# Reading mutations in a minibinder against an Rrf2 family repressor

A lone tryptophan, just after the first methionine, marks one edge of the binding site on this target, an Rrf2 family nitric oxide-sensitive transcriptional repressor from Lachnospiraceae. The binder was a 65-residue design with two helices joined by a loop. Every structure and every effect on binding here was a computational prediction, and none was measured.

Target sequence: MWLNASTDYAIRMLICLSRASGVVSSSKLAKAIGVSPRYLLQIGARLREAGFVHVGHGSAGGYQLSRPPAKISLMDVIMAMNRKGNVAVLPDKRLPKEDFHTLECTYRRLEKGIHRQLESITISDLSQTECGELNRQIGKANT

Starting binder, the initial running best: GRRPLTPEERDAELFLLQARRAARDFEREVRQGKGGEATDEQIARFLRRFRRILLAFLARRRARA

Computed backbone of the complex, before any changes:
């Protein structure tokens, strides 16, 4: 399931780091995204393992991005936070009543489309100072 | 015992509910057609709906920051 709490906080952590000019202490990050320091360390370990953050040097510790925020997609973060790597966005894949082959093709096409959309949205897109870019996209989707 | 959800967790559950509804509507539409394959237009309509649901979720998350 792509949208568990840890994935949400990972996205918020990466947005915070994308706006910083250097290492951000773990305590500042925990306060900024609203989690306990221990939970932040769990999220940070996953993001470091996936290659999205470095542990900063120095006495306080902290995090810094390992990649440009434009190179970290929502799909990348979802995969990093979901250990198995399967993104099961479509809930009803379990027991098709019809020919499984035909339904499988349809689901593969849908998942491909969903993955492309998640790949098209980056941490850079989400870290804009204003919500104007997202608001413009929402406005166009409502038409 | 489940604890009360945070606002962020409720936003995530709303996204999932909306995405699941969109998927069920799509499945119903495809099953009404012949051969069980979705048309390109049916897929495009679903993906536009999914994009709208996703962007609304992301906008709510940024507003809480």
């Amino acid at each position: 399931m792509w949208l568990n709490a840890s994935t949400d906080y990972a996205i918020r952590m990466l947005i915070c780091l994308s706006r910083a000019s250097g290492v951000v202490s773990s305590s500042k990050l925990a306060k900024a995204i609203g989690v306990s320091p221990r939970y932040l360390l769990q999220i940070g370990a996953r993001l470091r393992e996936a290659g999205f953050v470095h542990v900063g040097h120095g006495s306080a510790g902290g995090y810094q991005l390992s990649r440009p925020p434009a190179k970290i997609s929502l799909m990348d973060v979802i995969m990093a936070m979901n250990r198995k790597g399967n993104v099961a966005v479509l809930p009803d894949k379990r027991l098709p009543k019809e020919d499984f082959h035909t339904l499988e093709c349809t689901y593969r096409r849908l998942e491909k489309g969903i993955h492309r959309q998640l790949e098209s949205i980056t941490i850079s897109d989400l870290s804009q100072t204003e919500c104007g870019e997202l608001n413009r996209q929402i406005g166009k989707a409502n038409t | 015992g489940r604890r009360p959800l945070t606002p962020e967790e409720r936003d995530a559950e709303l996204f999932l509910l909306q995405a699941r509804r969109a998927a069920r509507d799509f499945e119903r539409e495809v099953r009404q057609g012949k051969g069980g394959e979705a048309t390109d237009e049916q897929i495009a309509r679903f993906l536009r709906r999914f994009r709208r649901i996703l962007l609304a979720f992301l906008a709510r998350r940024r507003a809480r920051a």

## A38W

With A38W included, the binder was predicted to underperform the running best. Ala38, in the binder's connecting loop, had hydrogen-bonded through its backbone to target Arg109. The mutant could not be placed reliably, perhaps because a bulky indole did not fit where the loop approached the target.

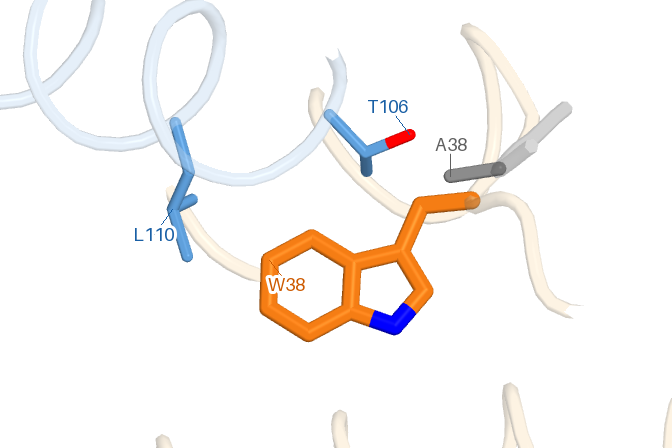
A38W near target Thr106 and Leu110, with the old side chain gray, the new one orange and target residues blue. Here and below, any dashes link polar atoms that lie close in one sampled model; the text counts only contacts that most of the models share.

## L47T

L47T likely made the binder looser than the running best. Leu47, on binder helix 2, had rested against target Gly113 and made a backbone hydrogen bond with Gln117. No dependable complex emerged for the mutant. Glycine leaves room that leucine can fill, and the shorter, polar threonine probably could not.

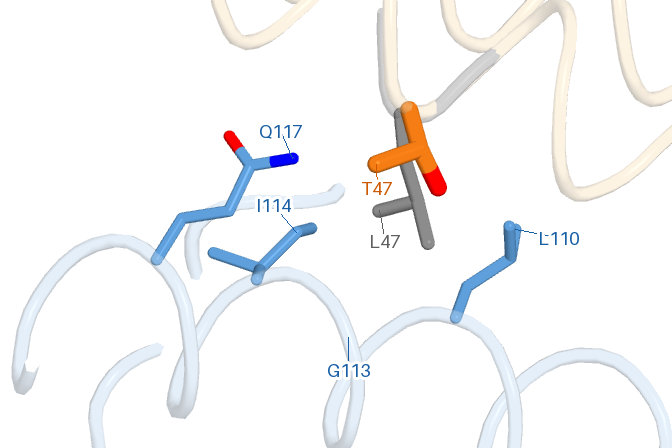
L47T laid onto the earlier pose, with target Leu110, Gly113, Ile114 and Gln117.

## E37A

For E37A, predicted affinity was lower than for the running best. Binder Glu37 had leaned from the loop onto target Thr102. Alanine may have been too short to keep that contact, though the mutant's position was too uncertain to tell.

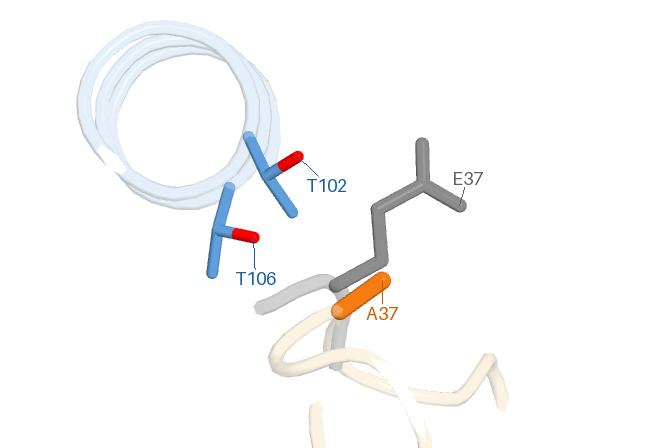
E37A beside target Thr102 and Thr106.

## F50I

The computed outcome of F50I was a less stable complex. Phe50 on binder helix 2 had packed against target Ile114, and the mutant found no convincing binding mode. Isoleucine is also hydrophobic, which suggested that the ring's reach or flat shape mattered.

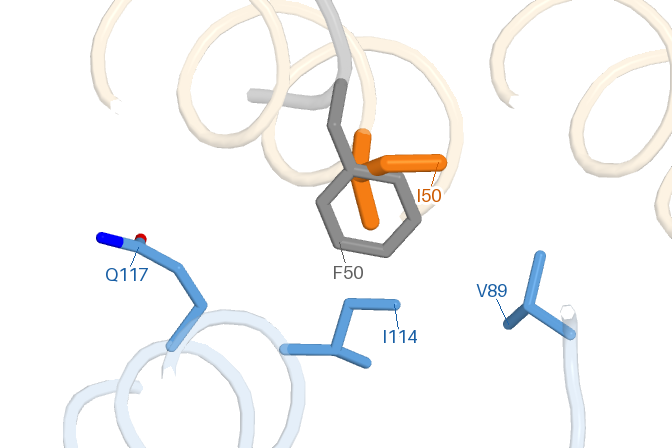
F50I with target Val89, Ile114 and Gln117.

## R24K

With R24K in place, the binder was expected to track the running best closely. Neither side chain at this helix 1 position held a steady target contact. Elsewhere, binder Glu8 gained a salt bridge to target Arg12 and binder Arg51 met target Ala141, without evident benefit. The mutation was not kept.

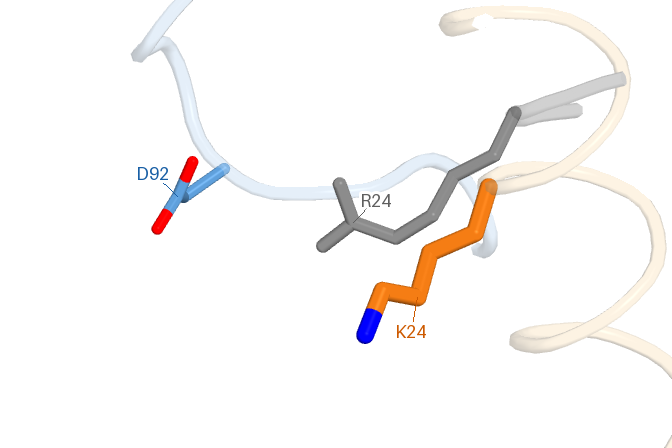
R24K near target Asp92.

## L58K

L58K was predicted to loosen binding relative to the running best. Leu58 on binder helix 2 had sat among target Leu74, Ile121 and Leu126. Burying a charge in that oily cluster would be costly, a plausible reason why the mutant had no well-defined placement.

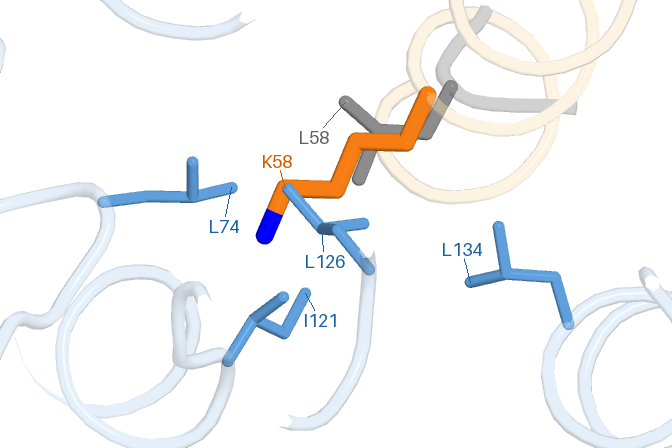
L58K overlaid on the earlier pose, with target Leu74, Ile121, Leu126 and Leu134.

## L55A

The modelled affinity of L55A fell below that of the running best. Leu55 on binder helix 2 had only grazed target Ile121, yet the mutant could not be positioned with confidence. So light a contact did not readily explain the loss.

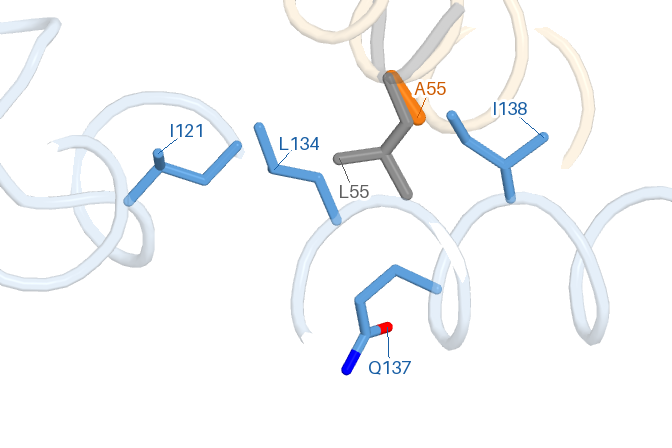
L55A superimposed on the earlier pose, with target Ile121, Leu134, Gln137 and Ile138.

## F50T

F50T destabilized the predicted complex and left its geometry unresolved. A small polar residue now replaced the binder ring that had covered target Ile114. Threonine and isoleucine are both shorter than phenylalanine and both β-branched, so lost reach or a poorer fit in the helix could account for both results.

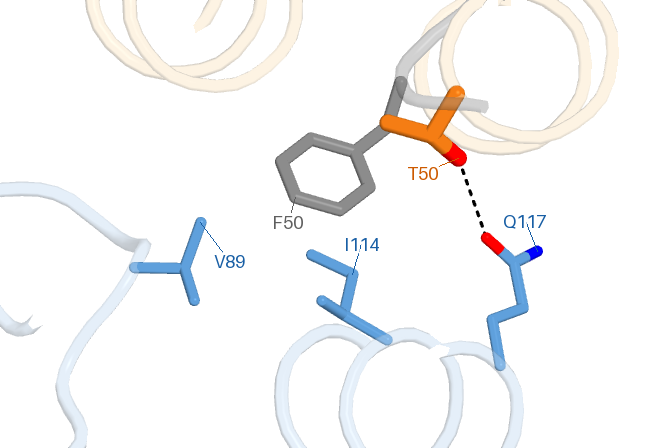
F50T with target Val89, Ile114 and Gln117.

## R51T

As long as it carried R51T, the binder was expected to trail the running best. Arg51 on binder helix 2 had lain against target Gln117 and shared a backbone hydrogen bond with it. The mutant gave no trustworthy arrangement. Arginine's long stem may have supplied packing that threonine could not.

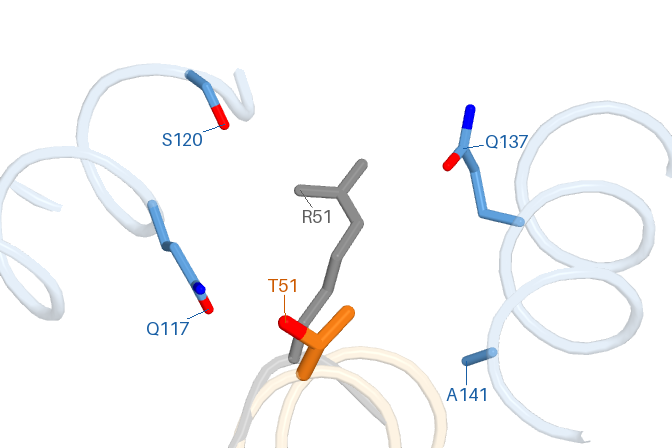
R51T laid onto the earlier pose, with target Gln117, Ser120, Gln137 and Ala141.

## A65G

A65G likely made the binder neither tighter nor looser. Its terminal alanine had brushed target Arg12, and glycine brushed both Arg12 and Ala32. The pose shifted, bringing binder Arg51 to target Ser120 and Ile121. Meanwhile, binder Leu47 lost its hydrogen bond to target Gln117, and binder Leu54 left target Leu118 and Ile121. These changes may have cancelled out, and Ala65 stayed.

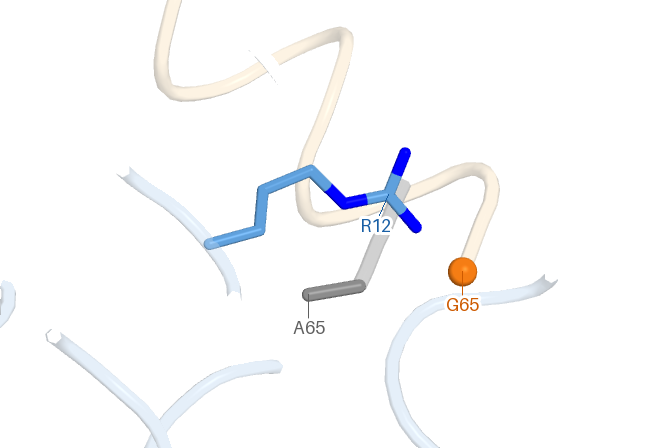
A65G beside target Arg12.

## T39Y

T39Y had lower computed affinity than the running best. Thr39 in the binder's loop had made only glancing contact with target Arg109, and the mutant's placement was uncertain. Threonine often caps the start of a helix, so tyrosine may have unsettled helix 2, but the contacts alone gave no answer.

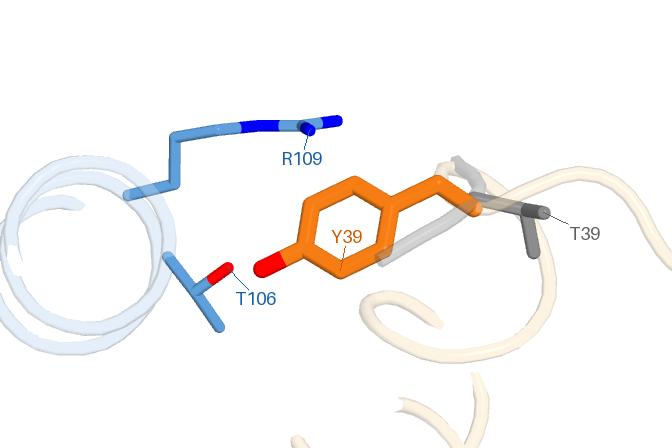
T39Y overlaid on the earlier pose, with target Thr106 and Arg109.

## D40E

D40E left the predicted stability of the complex about the same. At the start of binder helix 2, either acid formed a salt bridge with target Arg109, suggesting that the pairing tolerated extra length. The bridge from binder Glu8 to target Arg12 appeared again. Asp40 was retained.

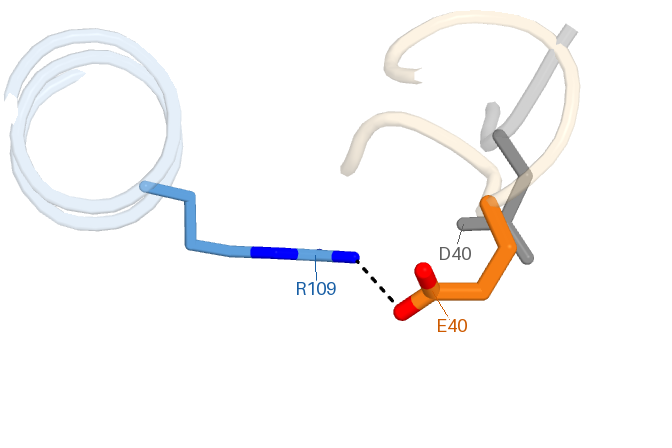
D40E with target Arg109.

## G35N

With G35N included, predicted binding stayed close to that of the running best. Both residues at this binder loop position merely skimmed target Thr102. Binder Glu8 gained its bridge to target Arg12, while binder Leu58 lost contact with target Ile121. The starting design remained the running best.

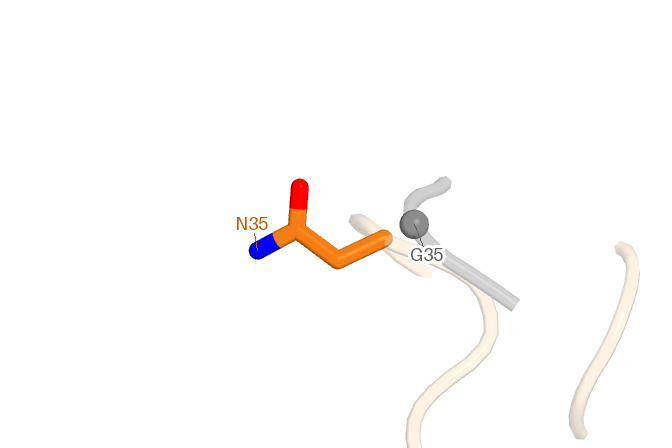
G35N, with no target residue close enough to be drawn.

## R62A

R62A likely made the binder tighter than the running best. Near the end of binder helix 2, Arg62 had packed against target Leu126 and Leu134, whereas Ala62 made a backbone hydrogen bond to target Arg19. Removing a large positive side chain may have let that arginine approach.

Binder Glu8 also bridged to target Arg12, but it had done so in neutral mutants, making that a weak explanation. R62A was carried forward.

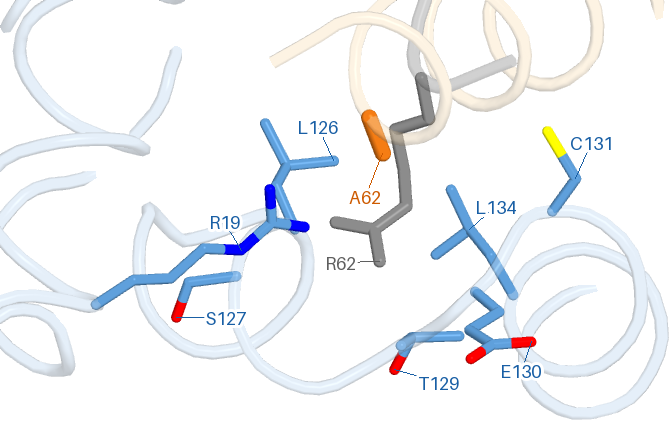
R62A with target Arg19, Leu126, Cys131 and Leu134 among the surrounding residues.

## L16Q

Predicted affinity rose when L16Q was added to the running best. Leu16 on binder helix 1 had packed against target Met1. Glutamine touched Met1 and Leu3 only lightly, while binder Arg20 took up packing on Met1. A polar residue may have suited this partly exposed spot, although the contacts did not clearly explain the gain. The running best became R62A+L16Q.

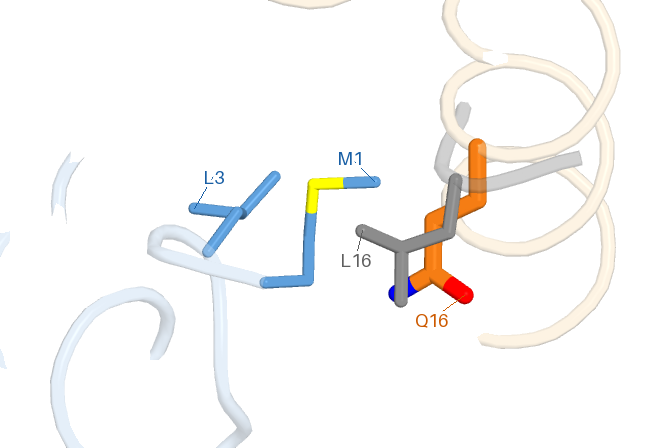
L16Q beside target Met1 and Leu3.

## A12L

The computed outcome of A12L was a more stable complex. Ala12 on binder helix 1 had made no consistent contact, whereas leucine reached target Leu3, Ala5 and Asp8. It probably filled unused space beside the target's N-terminal segment while still favoring a helix. The running best became R62A+L16Q+A12L.

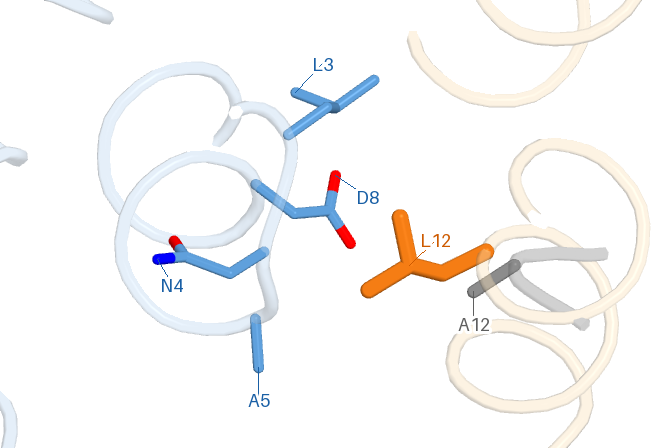
A12L with target Leu3, Asn4, Ala5 and Asp8.

## A38P

As long as it carried A38P, the binder was predicted to fall far short of the running best. In that design, binder Ala38 packed against target Thr106 and made backbone hydrogen bonds to Thr106 and Arg109. Proline kept the packing but lost both bonds. Binder Glu37 gained contact with target Thr102, while binder Arg20 and Ala59 lost target Met1 and Leu134, respectively.

Proline has no backbone NH and restricts the chain's shape. Together with A38W, this suggested that the loop needed a small residue with an ordinary backbone to make its close approach. Ala38 stayed.

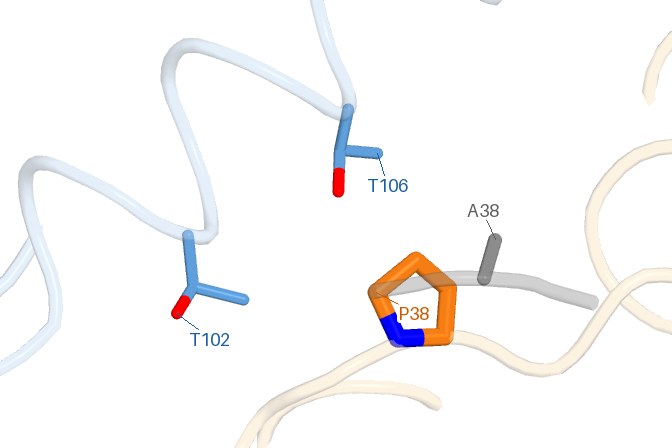
A38P beside target Thr102 and Thr106.

## A19F

A19F was predicted to tighten binding relative to the running best. Ala19 on binder helix 1 had lacked a steady partner, but phenylalanine reached target Met1, Trp2, Val89 and Ile114. The ring appeared to fill a hydrophobic hollow between the target's N-terminus and the helix bearing Ile114.

Binder Phe15, Phe26 and Phe50 also gained contacts with target Met1, Tyr107 and Gln117, respectively, while binder Arg20 left target Met1 and binder Ala59 left target Leu134. A19F was kept.

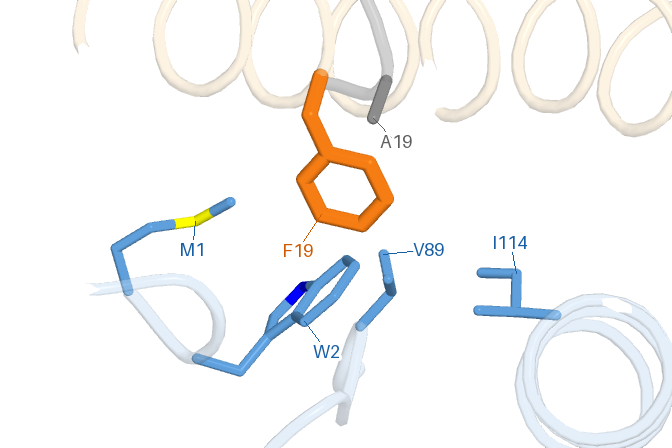
A19F with target Met1, Trp2, Val89 and Ile114.

## A12L+L16Q+A19F+R62A

The best design overall combined these four mutations. It was predicted to bind far better than the start, and its interface was modelled with confidence. In this complex, binder Gln16 packed against target Met1 and hydrogen-bonded to the backbone of target Leu3, something the original leucine side chain could not do.

Final binder: GRRPLTPEERDLELFQLQFRRAARDFEREVRQGKGGEATDEQIARFLRRFRRILLAFLARRAARA

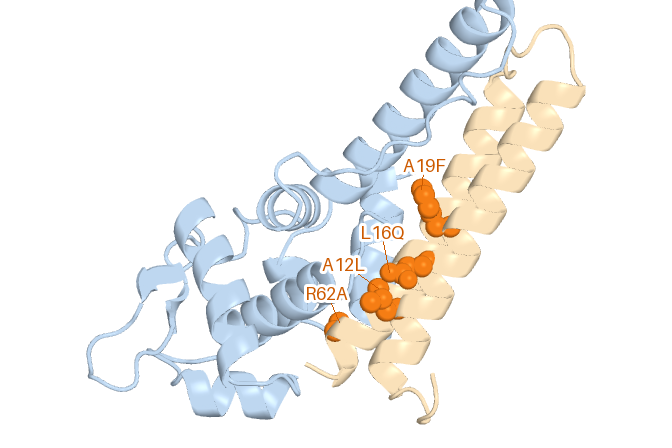
The whole final complex, with the target pale blue, the binder pale orange and the side chains that differ from the start as orange spheres.

## What this target wants from a binder

On helix 1, the predictions favored large hydrophobic side chains around the target's N-terminal segment. Binder Leu12, Phe15 and Phe19 together covered target Met1, Trp2 and Leu3, with polar Gln16 alongside to meet the backbone. Alanine appeared too small at positions 12 and 19.

On helix 2, they favored a long nonpolar face. Binder Ile43, Phe46, Leu47, Phe50 and Leu54 followed the target from Leu110 to Leu118, and binder Leu58 sat among target Leu74, Ile121 and Leu126. The preferred residues were leucine at 47, 55 and 58, phenylalanine at 50 and arginine at 51. Shortening 47, 50, 51 or 55, or putting lysine at 58, lowered predicted affinity. At 62, near target Arg19, small alanine was preferred to arginine.

Around the loop, the models favored keeping binder Glu37, Ala38 and Thr39, with either acid at 40 to pair with target Arg109. Aromatic bulk at 38 or 39 was disfavored, and proline at 38 strongly so. The mild substitutions tried at binder positions 24, 35 and 65 made little predicted difference.